# Antibody mutations against a Deferribacterales thioredoxin-like domain

This site on a thioredoxin-like fold domain-containing protein from Deferribacterales poses a mixed chemical problem. An antibody Fv must cover exposed hydrophobic side chains while accommodating the charged residues and both chain ends beside them. All structures and rankings here come from computational prediction, with nothing measured at the bench.

Target: MVHIEVFYNGNVDRETPDIVENIKYKFGKNVNVKLYDTNETAIPEKYGIINPPVVVIDGKKVIKLSGKDSLEEIVTKAIF

Starting Fv: VH: EVQLVQSGAEVKKPGESLKISCKGSGYTLTGYLIGWVRQMPGKGLEWMGIILPALDETRYSPSFQGQVTISADKSITTAYLQWSSLKASDTAMYYCAREGYDEDDEYELLWGQGTLVTVSS VL: DIVMTQTPLSSPVTLGQPASISCRSSQSLRKYKDTHALSWLQQRPGQPPRLLIYEATNRSSGVPDRFSGSGAGTDFTLKISRVEAEDVGVYYCMQNLIPPYTFGGGTKVEIK

Predicted starting complex, target first:
Amino acid sequence: MVHIEVFYNGNVDRETPDIVENIKYKFGKNVNVKLYDTNETAIPEKYGIINPPVVVIDGKKVIKLSGKDSLEEIVTKAIF
Amino acid sequence: EVQLVQSGAEVKKPGESLKISCKGSGYTLTGYLIGWVRQMPGKGLEWMGIILPALDETRYSPSFQGQVTISADKSITTAYLQWSSLKASDTAMYYCAREGYDEDDEYELLWGQGTLVTVSS
Amino acid sequence: DIVMTQTPLSSPVTLGQPASISCRSSQSLRKYKDTHALSWLQQRPGQPPRLLIYEATNRSSGVPDRFSGSGAGTDFTLKISRVEAEDVGVYYCMQNLIPPYTFGGGTKVEIK
């Protein structure tokens, strides 16, 4: 199971929640996804300073999210 | 009850094609990985490759890349392993395996009964 | 590829005595927090493999208490506290951290 944290700015980003729902549907139990609005939850300092949207893989690898297909590619690489 | 049922034993000649199947029941293919494992007579297990049927994404172990094709048909909950041209060295037992997680996030690895493939001149 | 080195190759055991099987990976199998992508499989004579232990320490459903897994990082152990006749077979460790997944060479457990 790949553990994924997605941080997004809920004030300006309306797309990331839908992208995350699609990932949950496509990958099922192969992925555990947690979605955080940066207006409610700060990005942990250990992940560095990076502008949302951001994806963190297994609490280690920090990746700037650039679109729906980008998240699907990131998750596919993490599973494979 | 979840089961993986593989197609029956095969006796083939070198150069012939073959497609063997792994049919699941009691689940959908979405959310699971299906892998194929070779066991040559008297030898250990070798992972050949895996497929994520939800995306039709496959990955092969290097020694099997270009040697076999792994595919799936979600409409009938079935994964496939196929050769375009069999060799005598393809004589082995072939297992399918389903990898994933259950409702309690507990890991699962379920195995089919195996398909014996014999390739002889 | 992650190389899995398994010892011993053969473990003849007196009925009711313990058995211990070692598995070493060429790189850390630590995945998420304290979890490790390491499984133990049992293959009885003439049968397909069966999952015994997942994530290094967790028994799969229906696996007897006499089987236990331990270890972390690159070093893992499967123990059978009291070997029974039904435990005869070949045991494999497997990493499922990075495809292609890889197996140890196997350990044959037999009654002497």

Numbering is sequential along each chain. Antibody residues are marked heavy or light, and the template is the best design so far.

## Step 1: Light Pro99Thr

Light Pro99, in CDR-L3, rests against the target's C-terminal Phe80. With threonine, the design ranks far higher and becomes the template. Light Thr99 keeps the packing and hydrogen-bonds to that residue's backbone through both its main chain and side chain, while light Lys31 gains a backbone hydrogen bond to target Lys60. Threonine probably helps by supplying donors that proline lacks.

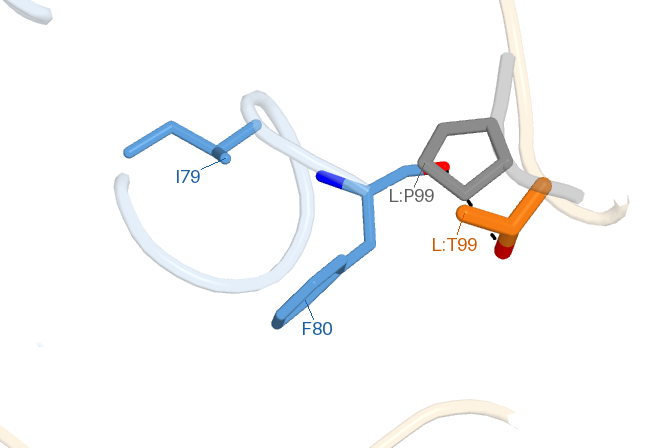
Light Pro99Thr beside target Ile79 and Phe80, with the old side chain gray, the new one orange and the target blue. In every panel, a dashed line is a polar contact in that particular model; the text follows the consensus of the predictions, so the two can differ.

## Step 2: Light Tyr32Thr

In CDR-L1, light Tyr32 lies against target His3 and Asp58. Threonine ranks far lower and yields no reliable pose. A short side chain probably cannot span the surface the ring covers.

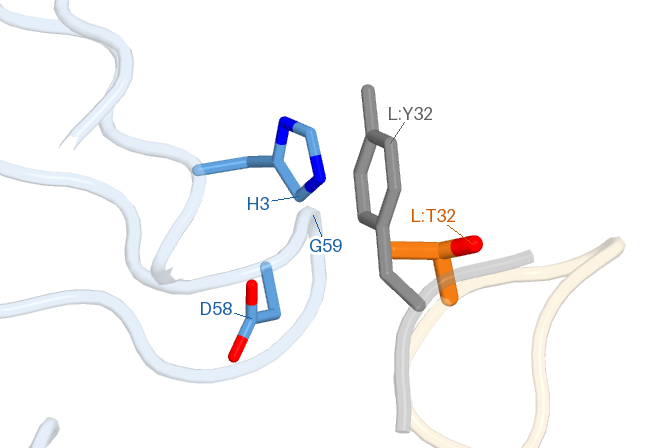
Light Tyr32Thr near target His3, Asp58 and Gly59.

## Step 3: Light Arg30Glu

Light Arg30, also in CDR-L1, only grazes target Lys60. Reversing its charge leaves the rank about level, so arginine stays. Light Glu30 makes a backbone hydrogen bond to that lysine, and light Lys31 forms a salt bridge with target Asp58, without evident benefit.

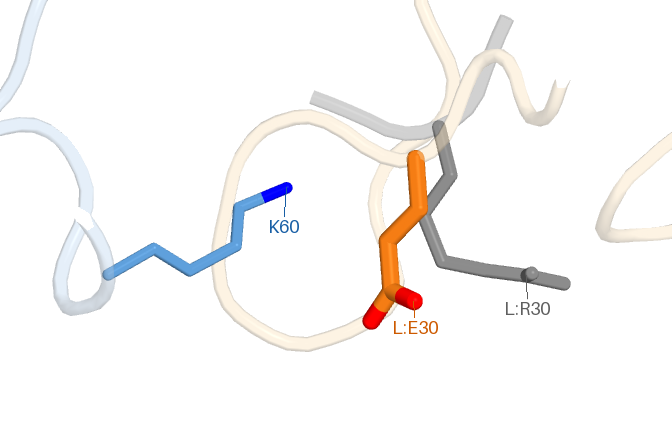
Light Arg30Glu beside target Lys60.

## Step 4: Heavy Gly100Pro

Heavy Gly100, in CDR-H3, has marginal contact with target Asn30. The proline variant ranks far lower. No dependable complex emerges, perhaps because proline forbids a backbone shape the loop needs.

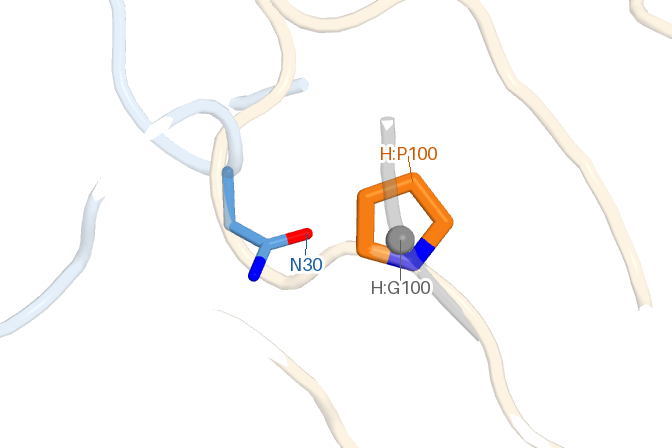
Heavy Gly100Pro, overlaid on the template's pose, near target Asn30.

## Step 5: Heavy Gly100Asn, light Tyr32Gln and light Thr99Ile

Heavy Gly100 borders target Asn30, light Tyr32 covers target His3 and Asp58, and light Thr99 bonds to target Phe80. Together the mutations rank far lower, with no credible pose. Losing the ring or the threonine hydroxyl could matter, but the effects cannot be separated.

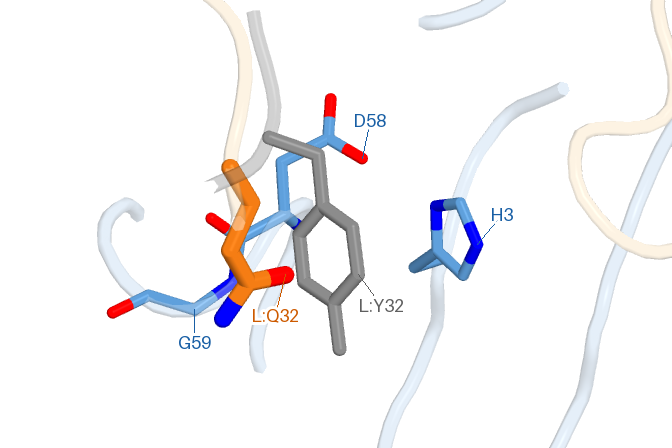
Light Tyr32Gln, overlaid on the template's pose, near target His3, Asp58 and Gly59.

## Step 6: Heavy Glu57Leu

From CDR-H2, heavy Glu57 contacts target Thr76 and Phe80. Leucine ranks lower. It touches the same pair, but heavy Leu33 loses target Ile79 and heavy Leu52 loses target Phe80, suggesting that the branched replacement disturbs neighbouring packing.

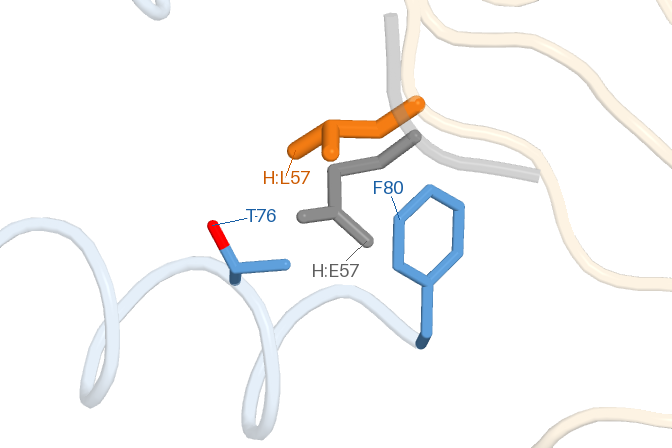
Heavy Glu57Leu beside target Thr76 and Phe80.

## Step 7: Heavy Ile50Val, heavy Arg59Asn and light Tyr32Asp

Heavy Ile50 and Arg59, in CDR-H2, both meet target Phe80, while light Tyr32 meets target His3 and Asp58. Shortening all three ranks far lower and leaves the pose uncertain. Reduced packing and repulsion from target Asp58 are both plausible causes.

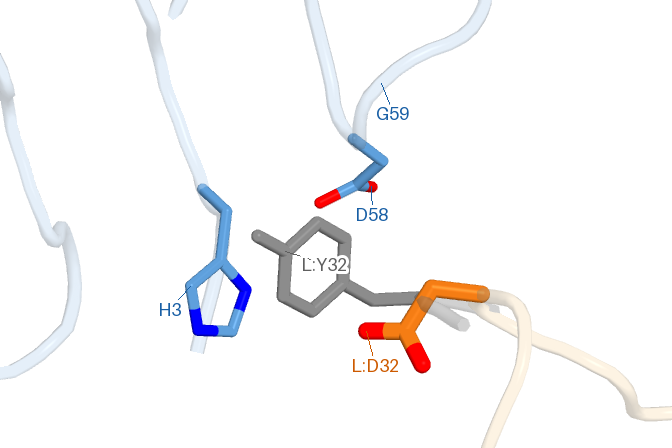
Light Tyr32Asp, placed on the template's pose, near target His3, Asp58 and Gly59.

## Step 8: Heavy Tyr101Thr

Heavy Tyr101, in CDR-H3, lies against target Met1 and Lys29 and hydrogen-bonds to the methionine's backbone. The design ranks lower with threonine.

Heavy Thr101 still touches target Met1 and bonds backbone to backbone with target Lys29, and CDR-H1 gains contacts. However, the bond to target Met1 disappears, as do heavy Asp105's salt bridge to target Lys29 and heavy Leu52's contact with target Phe80. These losses apparently outweigh the gains.

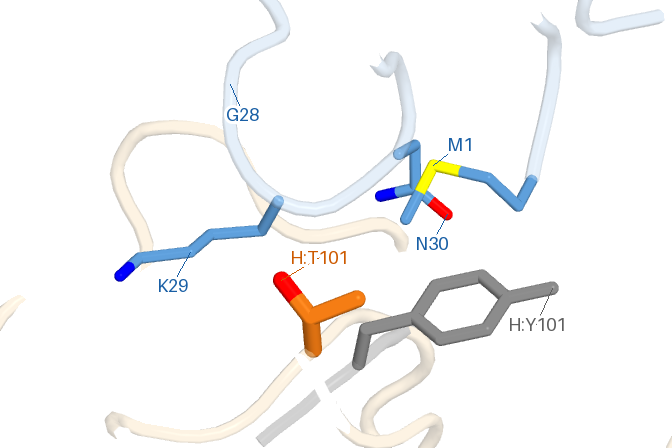
Heavy Tyr101Thr among target Met1, Gly28, Lys29 and Asn30.

## Step 9: Heavy Gly100Ser

Serine replaces heavy Gly100 at the fringe of target Asn30. This ranks higher and is carried forward. Heavy Ser100 has no persistent target contact, so contacts do not explain the gain. It may steady the loop while allowing a shape that proline excludes.

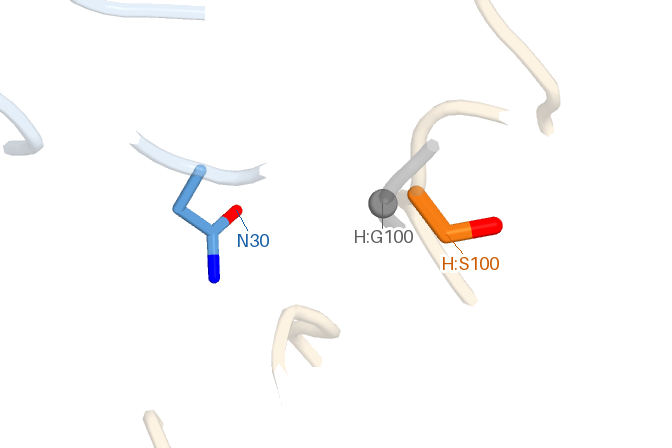
Heavy Gly100Ser near target Asn30.

## Step 10: Heavy Tyr32Phe, heavy Asp105Tyr and light Tyr101Arg

Heavy Tyr32 (CDR-H1) and light Tyr101 (CDR-L3) skim target Asn30 and Ile79, respectively. Heavy Asp105 (CDR-H3) touches target Met1 and pairs with target Lys29. The combination ranks lower.

Heavy Tyr105 contacts both partners but cannot form a salt bridge, and the other replacements stay peripheral. Light Thr99 also loses its side-chain bond to target Phe80. Either polar loss could contribute.

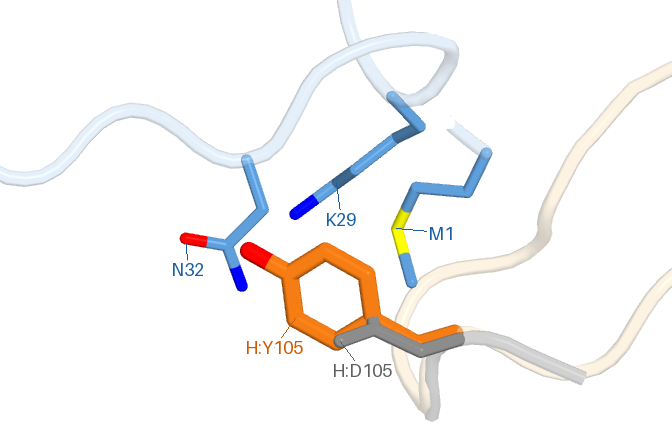
Heavy Asp105Tyr near target Met1, Lys29 and Asn32.

## Step 11: Heavy Leu55Gln

Heavy Leu55, in CDR-H2, sits against target Phe27 and Glu72. Glutamine puts the design far lower in rank, without a trustworthy pose. A polar amide probably suits this partly aromatic surface poorly.

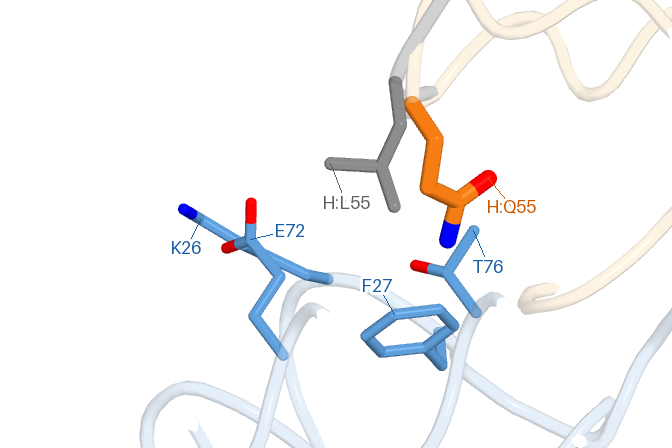
Heavy Leu55Gln, overlaid on the template's pose, near target Lys26, Phe27, Glu72 and Thr76.

## Step 12: Heavy Arg59Ile

Heavy Arg59 flanks target Phe80. Isoleucine ranks far lower, and the complex cannot be placed reliably. Arginine's reach and flat guanidinium group may suit the ring better than a shorter hydrophobic branch does.

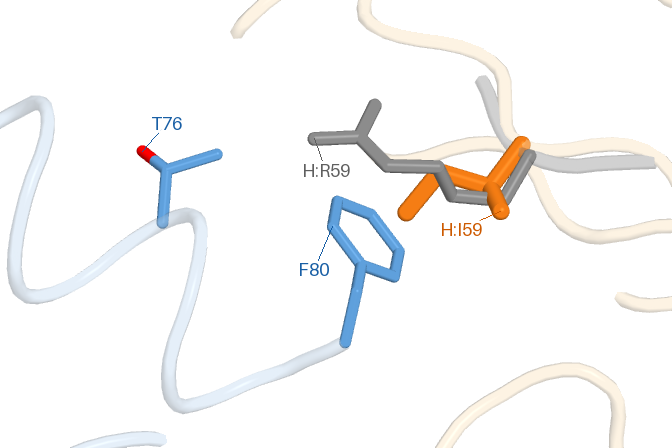
Heavy Arg59Ile, placed on the template's pose, near target Thr76 and Phe80.

## Step 13: Light Arg30Tyr

Light Arg30, which brushes target Lys60, becomes tyrosine. The variant ranks higher and takes over as template. Light Tyr30 remains peripheral, while light Lys31 gains a salt bridge to target Asp58. That bridge also appears with glutamate, which brings no gain, so it cannot fully explain the result.

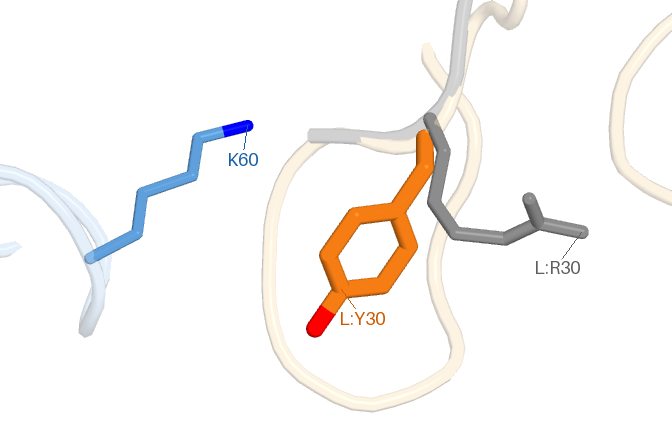
Light Arg30Tyr beside target Lys60.

## Step 14: Light Ile98Gln

Light Ile98, in CDR-L3, hardly reaches target Phe80. The rank is essentially unchanged with glutamine, and the template keeps isoleucine. Contact remains slight, which probably explains the tolerance.

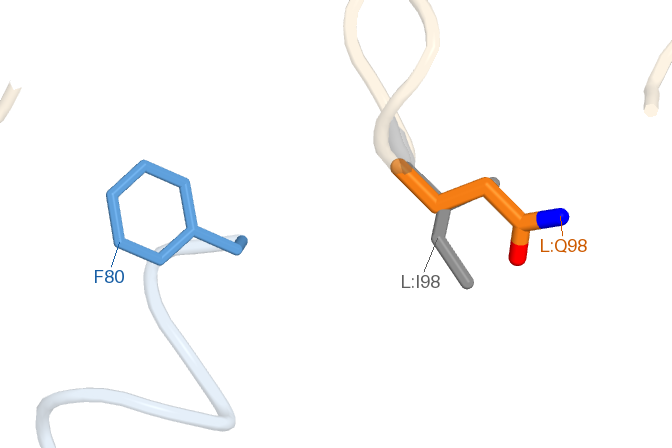
Light Ile98Gln near target Phe80.

## Step 15: Heavy Leu52Val, heavy Tyr101Asp and light Tyr30Leu

Heavy Leu52, in CDR-H2, spans target Phe27 and Phe80. Heavy Tyr101 engages target Met1 and Lys29, and light Tyr30 grazes target Lys60. The triple mutant ranks far lower, with no convincing pose. Step 8 makes the loss of heavy Tyr101 a suspect, though any of the three could contribute.

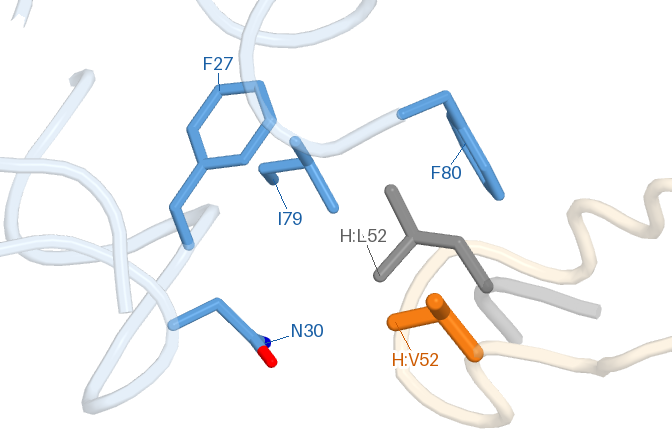
Heavy Leu52Val among target Phe27, Asn30, Ile79 and Phe80.

## Step 16: Light Tyr32Met

Methionine replaces the light Tyr32 ring over target His3 and Asp58. It ranks lower. Both contacts survive, but light Lys31 trades its salt bridge with target Asp58 for a hydrogen bond to the target Met1 backbone. A long, flexible side chain seems only a partial substitute for the ring.

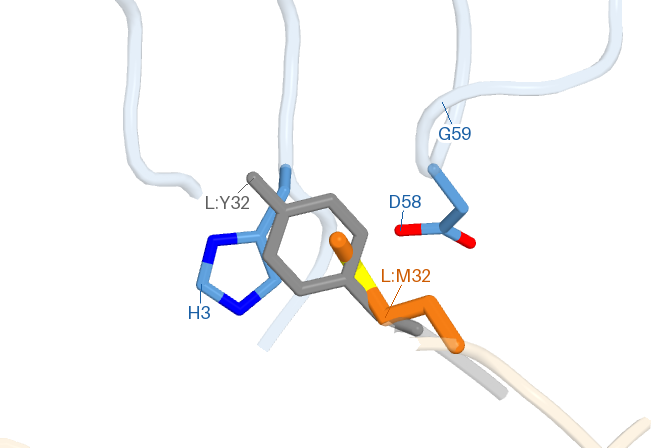
Light Tyr32Met near target His3, Asp58 and Gly59.

## Step 17: Heavy Leu33Tyr, heavy Asp105Ile and light Thr99Phe

Heavy Leu33, in CDR-H1, touches target Ile79 and Phe80. Heavy Asp105 pairs with target Lys29, and light Thr99 bonds to target Phe80. This set ranks far lower and has no dependable pose. Crowding by the new rings and lost polar bonds are both possible reasons.

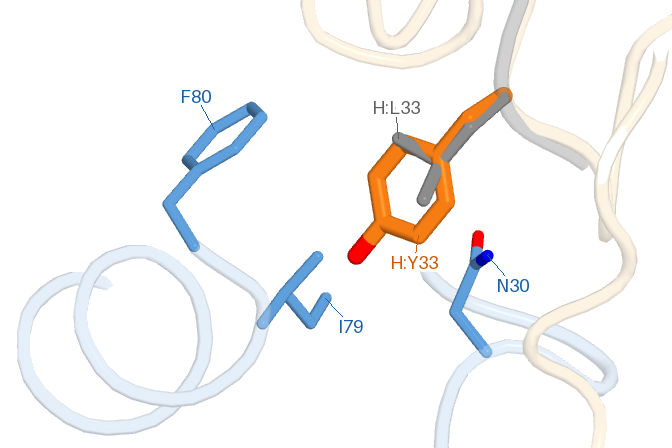
Heavy Leu33Tyr, overlaid on the template's pose, near target Asn30, Ile79 and Phe80.

## Step 18: Heavy Tyr32Thr, heavy Leu55Val and light Ile98Gln

Heavy Tyr32 now makes a backbone hydrogen bond to target Asn30. Heavy Leu55 meets target Lys26, Phe27 and Glu72, and light Ile98 skims target Phe80. The combination ranks higher, and all three mutations are kept.

Each position retains its contacts while the surrounding packing shifts. Heavy Leu52 moves from target Phe27 to Ile79, and heavy Ala54 picks up target Phe27. Heavy Leu33 and light Lys31 stop packing against target Phe80 and Asp58, respectively. Light Ile98Gln is neutral alone, so the heavy mutations probably matter more, but neither is isolated.

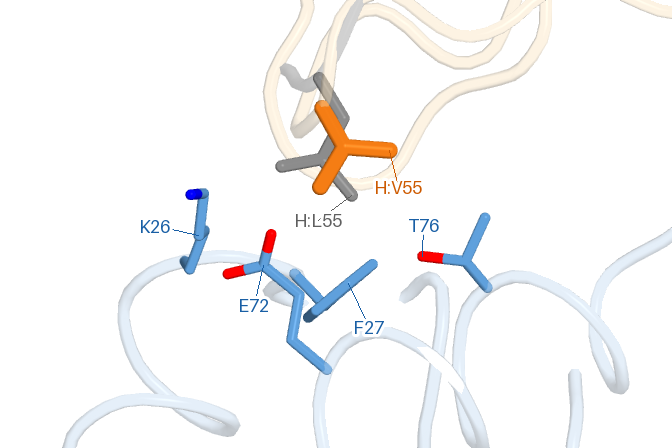
Heavy Leu55Val near target Lys26, Phe27, Glu72 and Thr76.

## The resulting design

Step 18 gives the best design, ranking far higher than the start. It carries heavy Tyr32Thr, Leu55Val and Gly100Ser, with light Arg30Tyr, Ile98Gln and Pro99Thr.

Final Fv: VH: EVQLVQSGAEVKKPGESLKISCKGSGYTLTGTLIGWVRQMPGKGLEWMGIILPAVDETRYSPSFQGQVTISADKSITTAYLQWSSLKASDTAMYYCARESYDEDDEYELLWGQGTLVTVSS VL: DIVMTQTPLSSPVTLGQPASISCRSSQSLYKYKDTHALSWLQQRPGQPPRLLIYEATNRSSGVPDRFSGSGAGTDFTLKISRVEAEDVGVYYCMQNLQTPYTFGGGTKVEIK

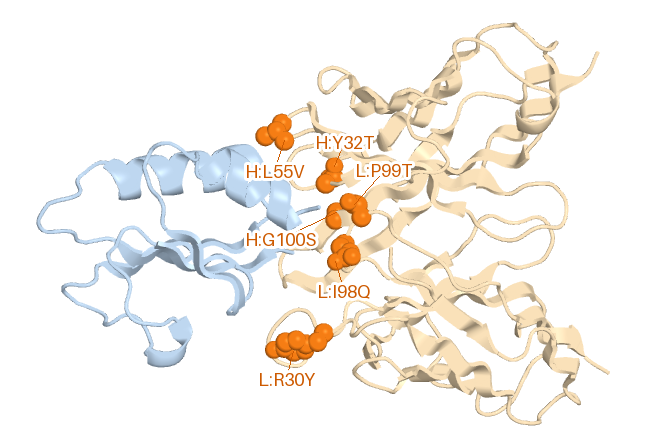
The final complex, with the target pale blue, the binder pale orange and side chains that differ from the start as orange spheres.

## What this target wants

The predictions favor surrounding target Phe80 with heavy Ile50, Leu52, Glu57 and Arg59 while light Thr99 hydrogen-bonds to its backbone. Over target Phe27, they favor an aliphatic residue at heavy 55.

At the polar rim, they prefer light Tyr32 against target His3 and Asp58, and heavy Tyr101 against target Met1. Heavy Asp105 pairing with target Lys29 looks useful, although no mutation tests it alone. Heavy Ser100 and light Tyr30 are favored despite little direct contact.

The predictions argue against proline at heavy 100 or light 99, glutamine at heavy 55, and smaller replacements for light Tyr32 or heavy Tyr101. They also disfavor swapping heavy Glu57 or Arg59 for branched hydrophobic residues, even though both sit beside a target phenylalanine.